The target is cytochrome c oxidase subunit VIb from Dimargaritaceae.

Target sequence: MASNASTEAFPKALNRAERKVCWKARDDLFACLDTQQKPTDDLHHVPAGCAQVYKVYESQCPPAWTDYFIKRRALEIKKAKQLEMMKRLPGNES

Starting antibody Fv, with VH and VL each numbered sequentially: VH: EVQLVESGGGLVQPGGSLRLSCAASGFTISSYNMSWVRQAPGKGLEWVATIKKVGGTTYYLDSVKGRFTISRDSSKNTLYLQMNSLRAEDTAVYYCAPLGIDDFGYWGQGTLVTVSS VL: DIQMTQSPSSLSASVGDRVTITCKASQNVYPFLAWYQQKPGKAPKTLIYLASNLQTGVPSRFSGSGSGTDFTLTISSLQPEDFATYFCLQIYTKQMTFGQGTKVEIK

Modelled complex:
Amino acid sequence: MASNASTEAFPKALNRAERKVCWKARDDLFACLDTQQKPTDDLHHVPAGCAQVYKVYESQCPPAWTDYFIKRRALEIKKAKQLEMMKRLPGNES
Amino acid sequence: EVQLVESGGGLVQPGGSLRLSCAASGFTISSYNMSWVRQAPGKGLEWVATIKKVGGTTYYLDSVKGRFTISRDSSKNTLYLQMNSLRAEDTAVYYCAPLGIDDFGYWGQGTLVTVSS
Amino acid sequence: DIQMTQSPSSLSASVGDRVTITCKASQNVYPFLAWYQQKPGKAPKTLIYLASNLQTGVPSRFSGSGSGTDFTLTISSLQPEDFATYFCLQIYTKQMTFGQGTKVEIK
Repeated sequence: MASNASTEAFPKALNRAERKVCWKARDDLFACLDTQQKPTDDLHHVPAGCAQVYKVYESQCPPAWTDYFIKRRALEIKKAKQLEMMKRLPGNES
Repeated sequence: EVQLVESGGGLVQPGGSLRLSCAASGFTISSYNMSWVRQAPGKGLEWVATIKKVGGTTYYLDSVKGRFTISRDSSKNTLYLQMNSLRAEDTAVYYCAPLGIDDFGYWGQGTLVTVSS
Repeated sequence: DIQMTQSPSSLSASVGDRVTITCKASQNVYPFLAWYQQKPGKAPKTLIYLASNLQTGVPSRFSGSGSGTDFTLTISSLQPEDFATYFCLQIYTKQMTFGQGTKVEIK
């Protein structure tokens, strides 16, 4: 019988210290992404200048949280772009 | 219409290899985390592998790690599972599905892999 | 990996019954849980994503609730087409884990 999942380390929920490391890695990634000339809400490909910071982020956070934080950031960027467009539309001076 | 069509299953001897394909239509496969899930006859569902849309990072069930490789080809809109060193316990119907936080709700119909002497 | 334990493993119910299925995780998975339906000889389909969000096209009699370790799928008024096997899935960790399934049968 193969050395199956019963002999591998059981994945754990993050403790407080691990959460802080994950959140710092997230913040470092987002700071890097924010310094790119054209910050994007679509990350099919991680910008080359942020590749190493992304590797750290992906290694320090549970996969569900890595997906969640990126999706949340993308939504916030989209919301900000929509707000800026509405400020420029005729009749939207209030 | 969204469709996922698995193919490439069949009968193979222990130690053999197979390559499964999952052709996607109606959506772009690289825009989702894509997974393979298997179901042995009369048994429950077992997650096998995932390829993430961001960065293309792959994760594997421990019992298949080193033997199976998940990949995708965006130009063909197709997900793959290369299965090497097959064992009897790999016998199952294999499904592809967009598991994750952006799950849009459709699975392929499955392709049967039988590993038997 | 995270153990997902469904209860009950099977149940018998009549059309119109309220059905409740639970899924317990061996550790905190936050809201990163989904529910799937599988009819005999068919592929599964997603009912609920992120613990409580109804997937497009799924009837409103299905609902999901819970977070952390305790999750519930509810069918408010069972219909003939709802006799199937139901699975939960945690998507929190690198190695996703299904529950063992709950078979819902005609009484």

Every structure and binding outcome here is a computer prediction, with nothing measured.

In the starting design, our template, VH S31 grazes the target's H44, while VH T57 in CDR-H2 lies against the target's E58 and hydrogen bonds to it. What is the expected effect of S31G/T57L? It is expected to diminish binding. The candidate has no reliable pose to inspect. Leucine cannot supply threonine's hydrogen bond, which may matter, but the two mutations cannot be judged separately.

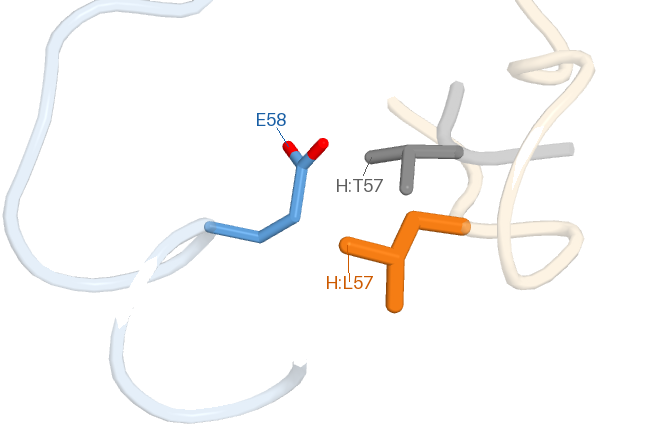
VH T57L beside the target's E58, with the old side chain in gray, the new one in orange and target residues in blue. Each close-up shows one of several predicted models, with close polar atoms joined by dashes; the text counts only contacts that most of the models share.

VL F32, in CDR-L1, rests against the target's helical residues A64, W65 and Y68. Would you expect F32R to loosen the antibody's hold? Yes, the predicted hold is far looser, and no dependable pose emerges. A flexible, charged side chain is probably a poor substitute for a flat ring on this largely nonpolar patch.

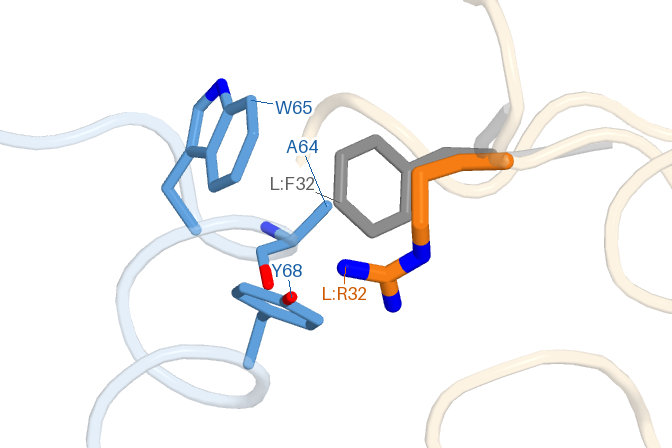
VL F32R laid onto the template's pose, with the target's A64, W65 and Y68.

VH Y59, in CDR-H2, leans on the target's P63. Is Y59T a gain, a loss or neutral for binding? A predicted loss, with the antibody's placement left uncertain. Aromatic rings pack well against proline, and threonine is probably too short to do the same job.

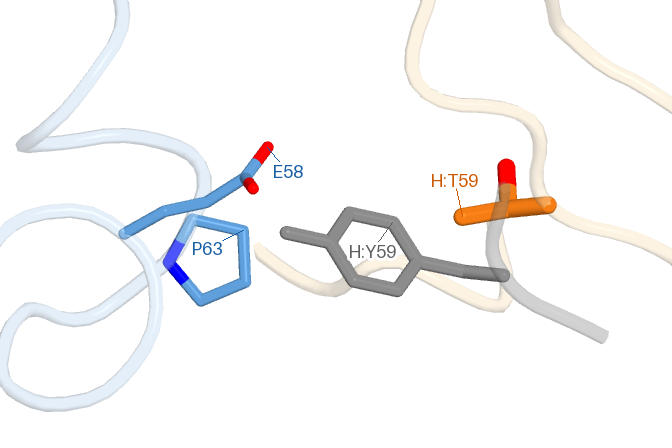
VH Y59T near the target's E58 and P63.

Return to VL F32 and its contacts with the target's A64, W65 and Y68. What should F32K do to binding? It is expected to diminish it sharply, again without a trustworthy pose. Like arginine, lysine removes the ring and brings a charge to a patch with no acidic residue to pair with it.

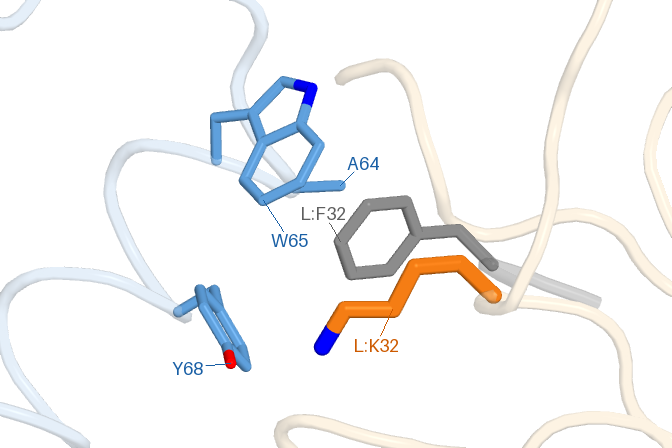
VL F32K overlaid on the template's pose, facing the target's A64, W65 and Y68.

VH D102, in CDR-H3, lies against the target's K71 and forms a salt bridge with it. Does D102T weaken the grip? Yes, the predicted grip is much weaker. The model cannot place this candidate with confidence, but threonine has no negative charge to offer the lysine, so the missing salt bridge is the likely cause.

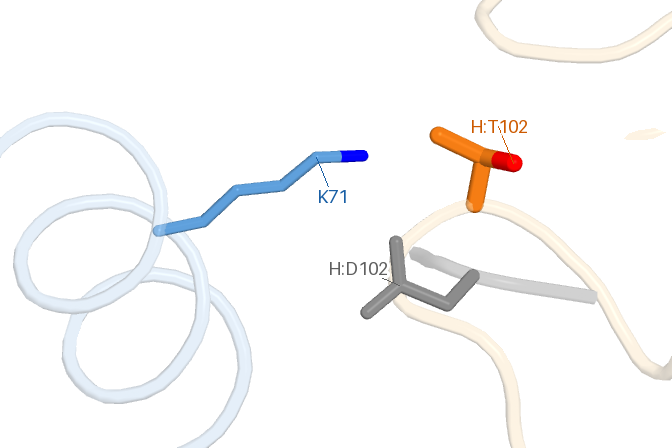
VH D102T set onto the template's pose, beside the target's K71.

VH K52, in CDR-H2, hydrogen bonds to the target's T66 and forms a salt bridge with its D67. Would you call K52R a gain, a loss or neutral? A predicted gain. Arginine keeps both interactions, adds a salt bridge to the target's E58 and packs against its P63. The broad guanidinium group seems able to serve two acidic residues where lysine served one. This candidate becomes the template.

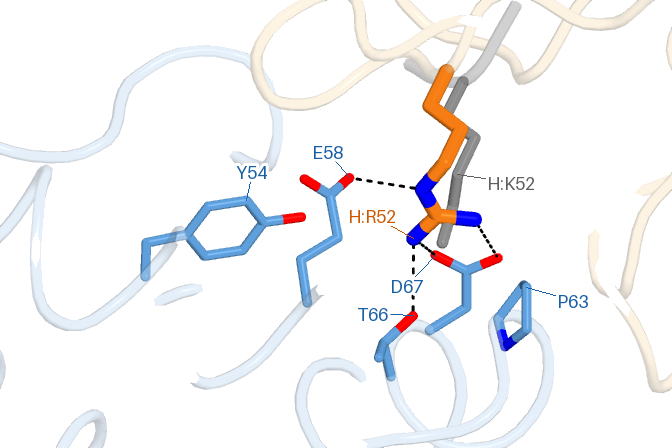
VH K52R among the target's Y54, E58, P63, T66 and D67.

In this template, VH S31 in CDR-H1 hydrogen bonds to H44 in a target loop. How is S31Y expected to affect binding? It is expected to enhance it. Tyrosine gives up the hydrogen bond and packs against the histidine, and its wide ring plausibly buries more surface than serine could. S31Y joins K52R in the template.

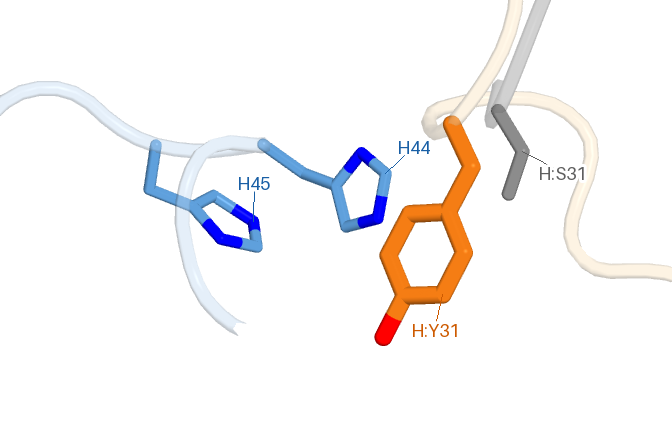
VH S31Y next to the target's H44 and H45.

In CDR-L1, VL Y30 touches the target's W65, and VL F32 covers its A64, W65 and Y68. Would Y30V/F32M slacken the hold? Yes, by a wide margin in the prediction. Valine scarcely reaches W65, and methionine retains only A64. Elsewhere, VH I101 loses contact with the target's K71, and VL Y92 loses its backbone hydrogen bond to A64. Removing both rings probably leaves the target's aromatic residues poorly covered, though we cannot divide the blame.

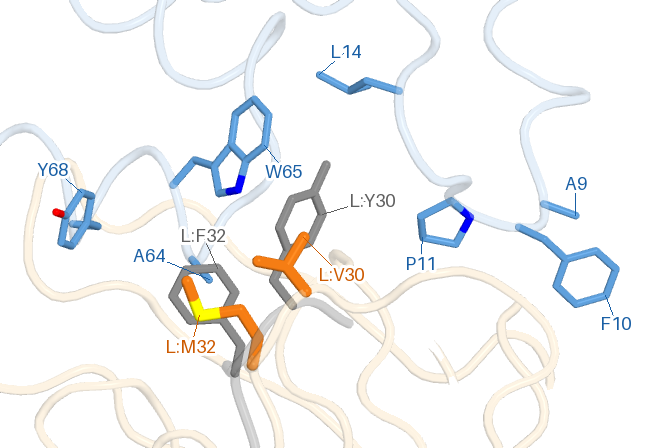
VL Y30V/F32M, with target residues including A64, W65 and Y68.

VH T57 still packs against the target's E58 and hydrogen bonds to it. Where does T57K fall: gain, loss or neutral? A large predicted loss. Lysine touches E58 but makes neither a hydrogen bond nor a salt bridge, and the backbone bond from VL Y92 to the target's A64 also goes. Opposite charges need suitable geometry to pair, and the short threonine appears better placed here.

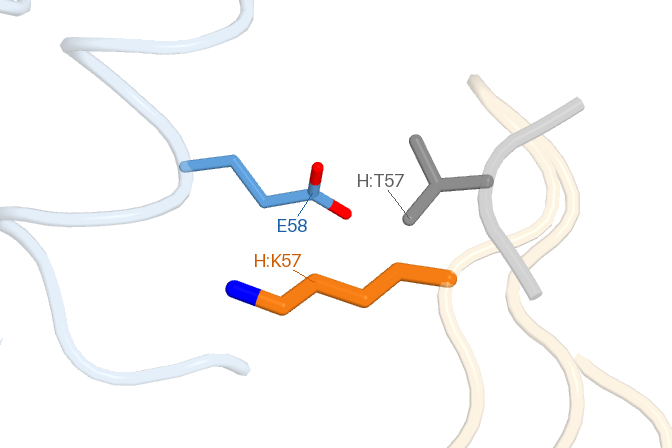
VH T57K alongside the target's E58.

VH I101, in CDR-H3, nestles against D67, Y68 and K71 on the target's helix. What effect do you expect from I101R? Binding is expected to fall steeply, and no convincing pose is found. Although D67 could attract an arginine, K71 would repel it, and the compact hydrophobic packing of isoleucine is probably lost.

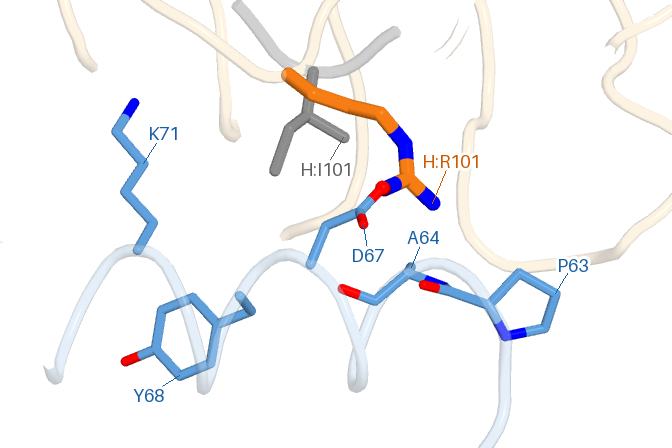
VH I101R with the target's P63, A64, D67, Y68 and K71.

VH V54, in CDR-H2, now packs only against the target's Y54. VL Y92, in CDR-L3, touches the target's P62 and W65 and shares a backbone hydrogen bond with its A64. Should V54I/Y92V loosen the hold? No, it is predicted to tighten it. Isoleucine reaches the target's H44 and V46 as well as Y54. VL V92 keeps the backbone bond but gives up tyrosine's packing, and VL Y30 loses contact with W65. Better filling by the isoleucine is a plausible explanation, but neither mutation is tested alone. Both enter the template.

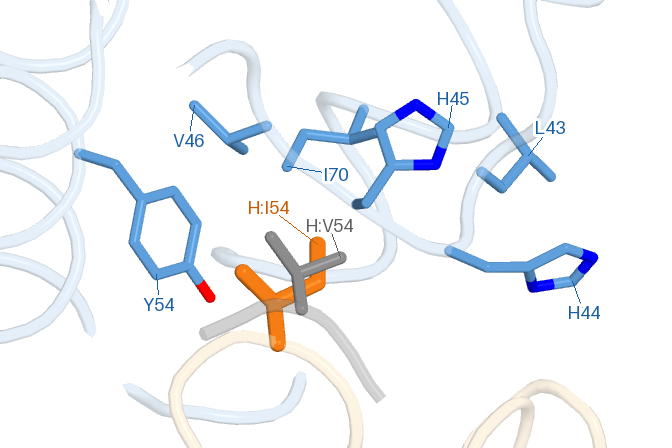
VH V54I among target residues including H44, V46 and Y54.

VL F32 continues to span the target's A64, W65 and Y68. Does F32I count as a gain, a loss or neutral? A heavy predicted loss. Isoleucine touches only A64, and VH I54 loses its contact with the target's H44. This mutation adds no charge, so hydrophobicity alone seems insufficient without the ring's size and shape.

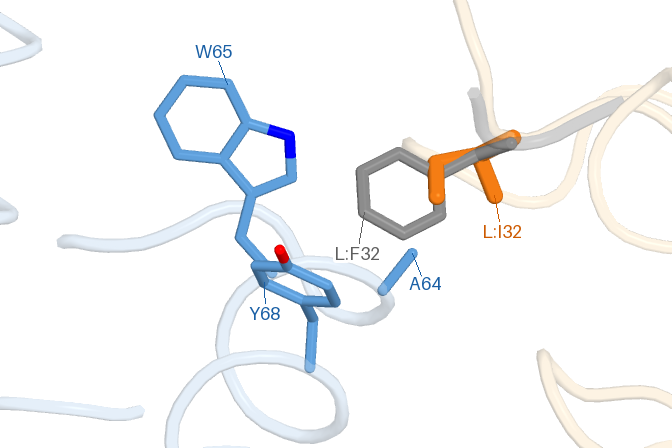
VL F32I opposite the target's A64, W65 and Y68.

VH R52 bridges the target's E58 and D67 while resting on its P63. What is R52V likely to do? It is expected to reduce binding. Valine touches E58 and P63 without either salt bridge, and the antibody shifts. VH K53 now pairs with D67 but comes close to the target's positively charged K71, and the VH G55 backbone bonds to E58. Meanwhile, VH N33 loses its hydrogen bond to D67, VH I54 leaves the target's V46, and VL V92 loses its backbone bond to the target's A64. The rearrangement apparently cannot make up for the arginine.

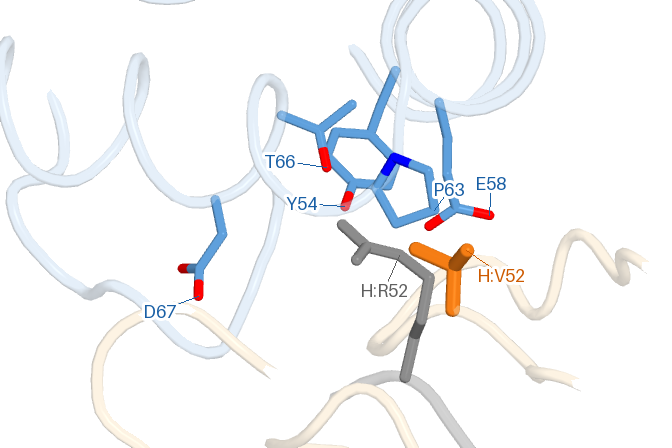
VH R52V with the target's Y54, E58, P63, T66 and D67.

Consider again VH T57, packed against the target's E58 and hydrogen bonded to it. Would T57W relax the antibody's grip? Yes, the modelled grip weakens. Tryptophan spreads over the target's Y54, K55 and E58, but the hydrogen bond disappears and VH Y59 comes away from the target's P63. The extra surface seems not to repay those losses.

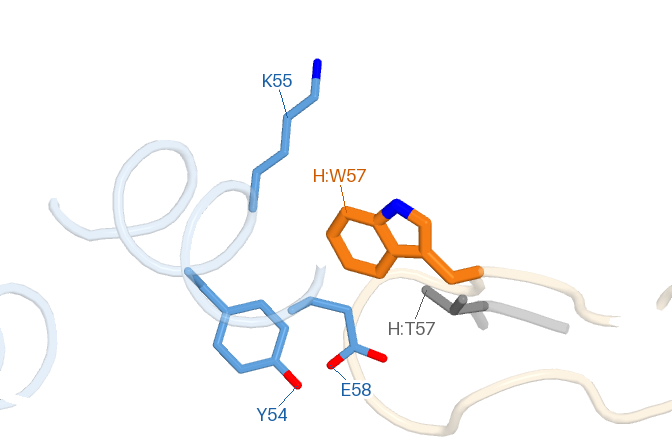
VH T57W near the target's Y54, K55 and E58.

VL I91, in CDR-L3, only brushes the target's A64, while VH T57 has its hydrogen bond to the target's E58. Is VH T57K/VL I91A a gain, a loss or neutral? A large predicted loss. Lysine again touches E58 without bonding, and alanine remains at the fringe of A64. VH R52 gains a hydrogen bond to the target's P63 backbone, and VL P31 meets the target's W65. T57K alone fared similarly on an earlier template, making it the likelier cause and leaving the effect of I91A unclear.

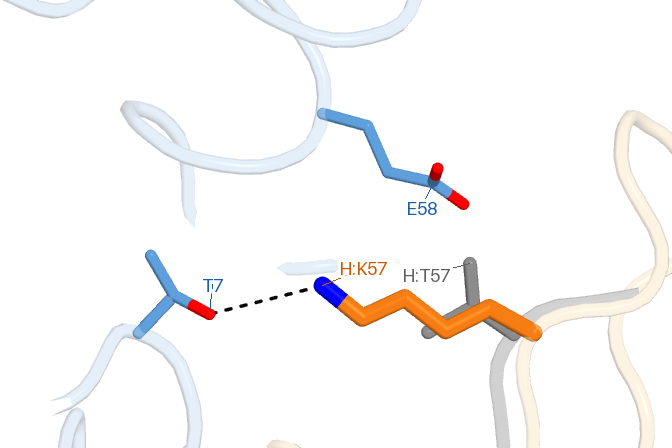
VH T57K with the target's T7 and E58.

VH K53, in CDR-H2, makes only glancing contact with the target's L43, H44 and D67. What change would you expect from K53S? Essentially none in predicted binding. Serine just skims H44, and the lysine probably contributes little in this pose. The template keeps K53.

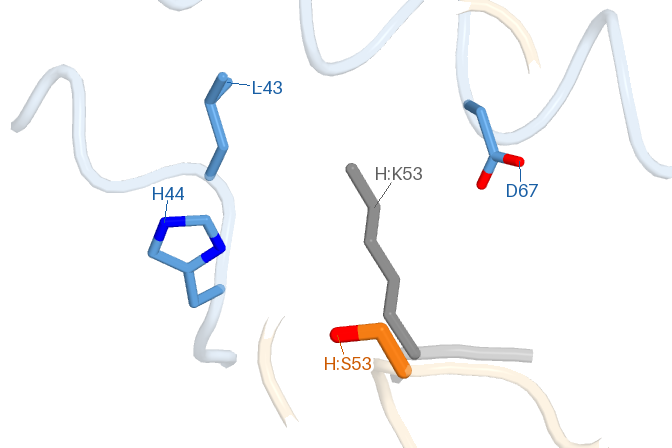
VH K53S near the target's L43, H44 and D67.

Take VL F32, seated on the target's A64, W65 and Y68. Will F32L loosen the hold? Yes, the computed hold is far weaker. Like methionine and isoleucine, leucine keeps only A64, and VL Q27 also loses its hydrogen bond to the target's A13 backbone. Phenylalanine's broad ring seems to be what reaches the two aromatic residues.

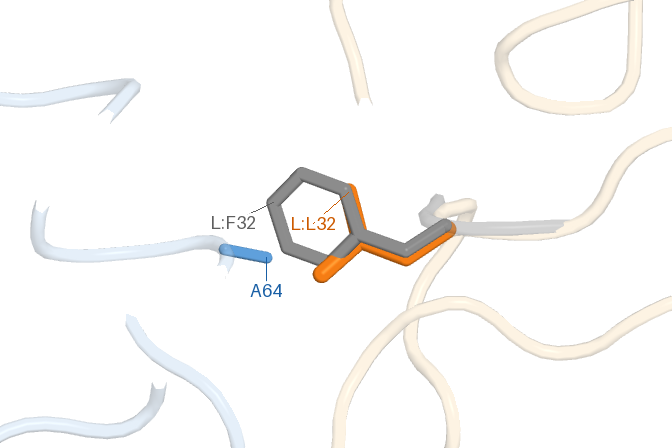
VL F32L beside the target's A64, with the template laid onto the candidate's pose.

VL V92 holds the target's A64 through a backbone-to-backbone hydrogen bond. How would you classify V92R: gain, loss or neutral? A large predicted loss. Arginine preserves that bond and adds packing against the target's P62, while VL Q27 loses its bond to the target's A13 backbone. These contacts do not readily explain so large a drop, though an unpaired charge may contribute.

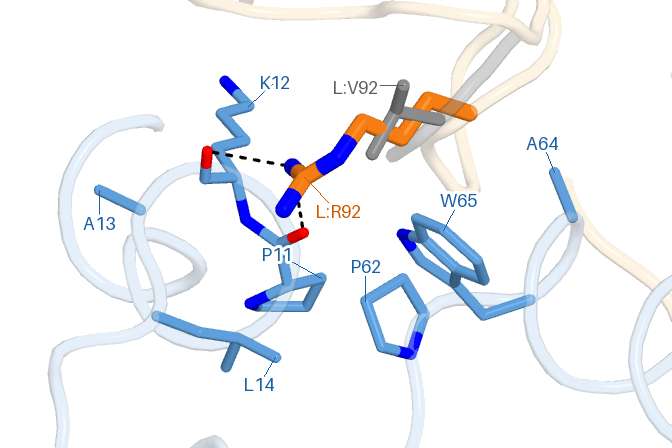
VL V92R among target residues including A13, P62, A64 and W65.

The best design is therefore the template carrying VH S31Y/K52R/V54I and VL Y92V. It is predicted to bind far better than the starting antibody, with moderate confidence in the modelled interface.

Its sequence is: VH: EVQLVESGGGLVQPGGSLRLSCAASGFTISYYNMSWVRQAPGKGLEWVATIRKIGGTTYYLDSVKGRFTISRDSSKNTLYLQMNSLRAEDTAVYYCAPLGIDDFGYWGQGTLVTVSS VL: DIQMTQSPSSLSASVGDRVTITCKASQNVYPFLAWYQQKPGKAPKTLIYLASNLQTGVPSRFSGSGSGTDFTLTISSLQPEDFATYFCLQIVTKQMTFGQGTKVEIK

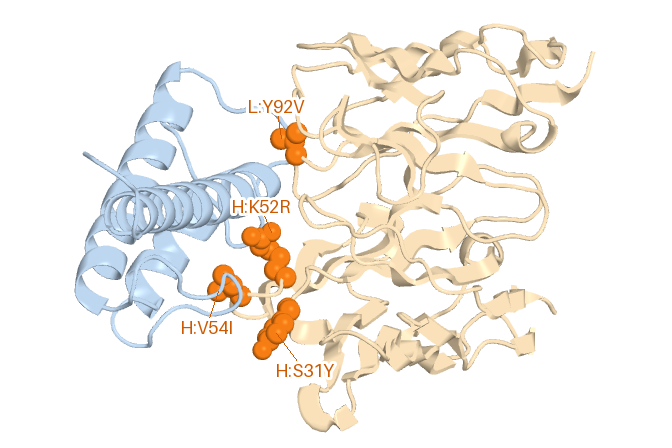
The whole final complex, with the target in pale blue, the antibody in pale orange and the side chains that differ from the start as orange spheres.

So what does this target want from a binder? The predictions favor a close fit along its surface from E58 to K71. That means an aromatic ring at VL 32 over the target's A64, W65 and Y68, and another at VH 59 against its P63. They favor a compact hydrophobic side chain at VH 101, aspartate at VH 102 for the target's K71, arginine at VH 52 between its E58 and D67, and the small hydroxyl-bearing threonine at VH 57 for E58.

Around the target's H44, the predictions favor tyrosine at VH 31 and probably isoleucine at VH 54, although the latter's benefit is seen only together with VL Y92V. VL 92 binds through its backbone and accommodates valine, while VH 53 accepts either lysine or serine.

The predictions argue against aliphatic replacements for VL F32, longer or bulkier residues at VH 57, and removing the charges at VH 52 or VH 102. They also disfavor positive charge at VL 32, VL 92, VH 57 and VH 101, even where an acidic target residue lies close by.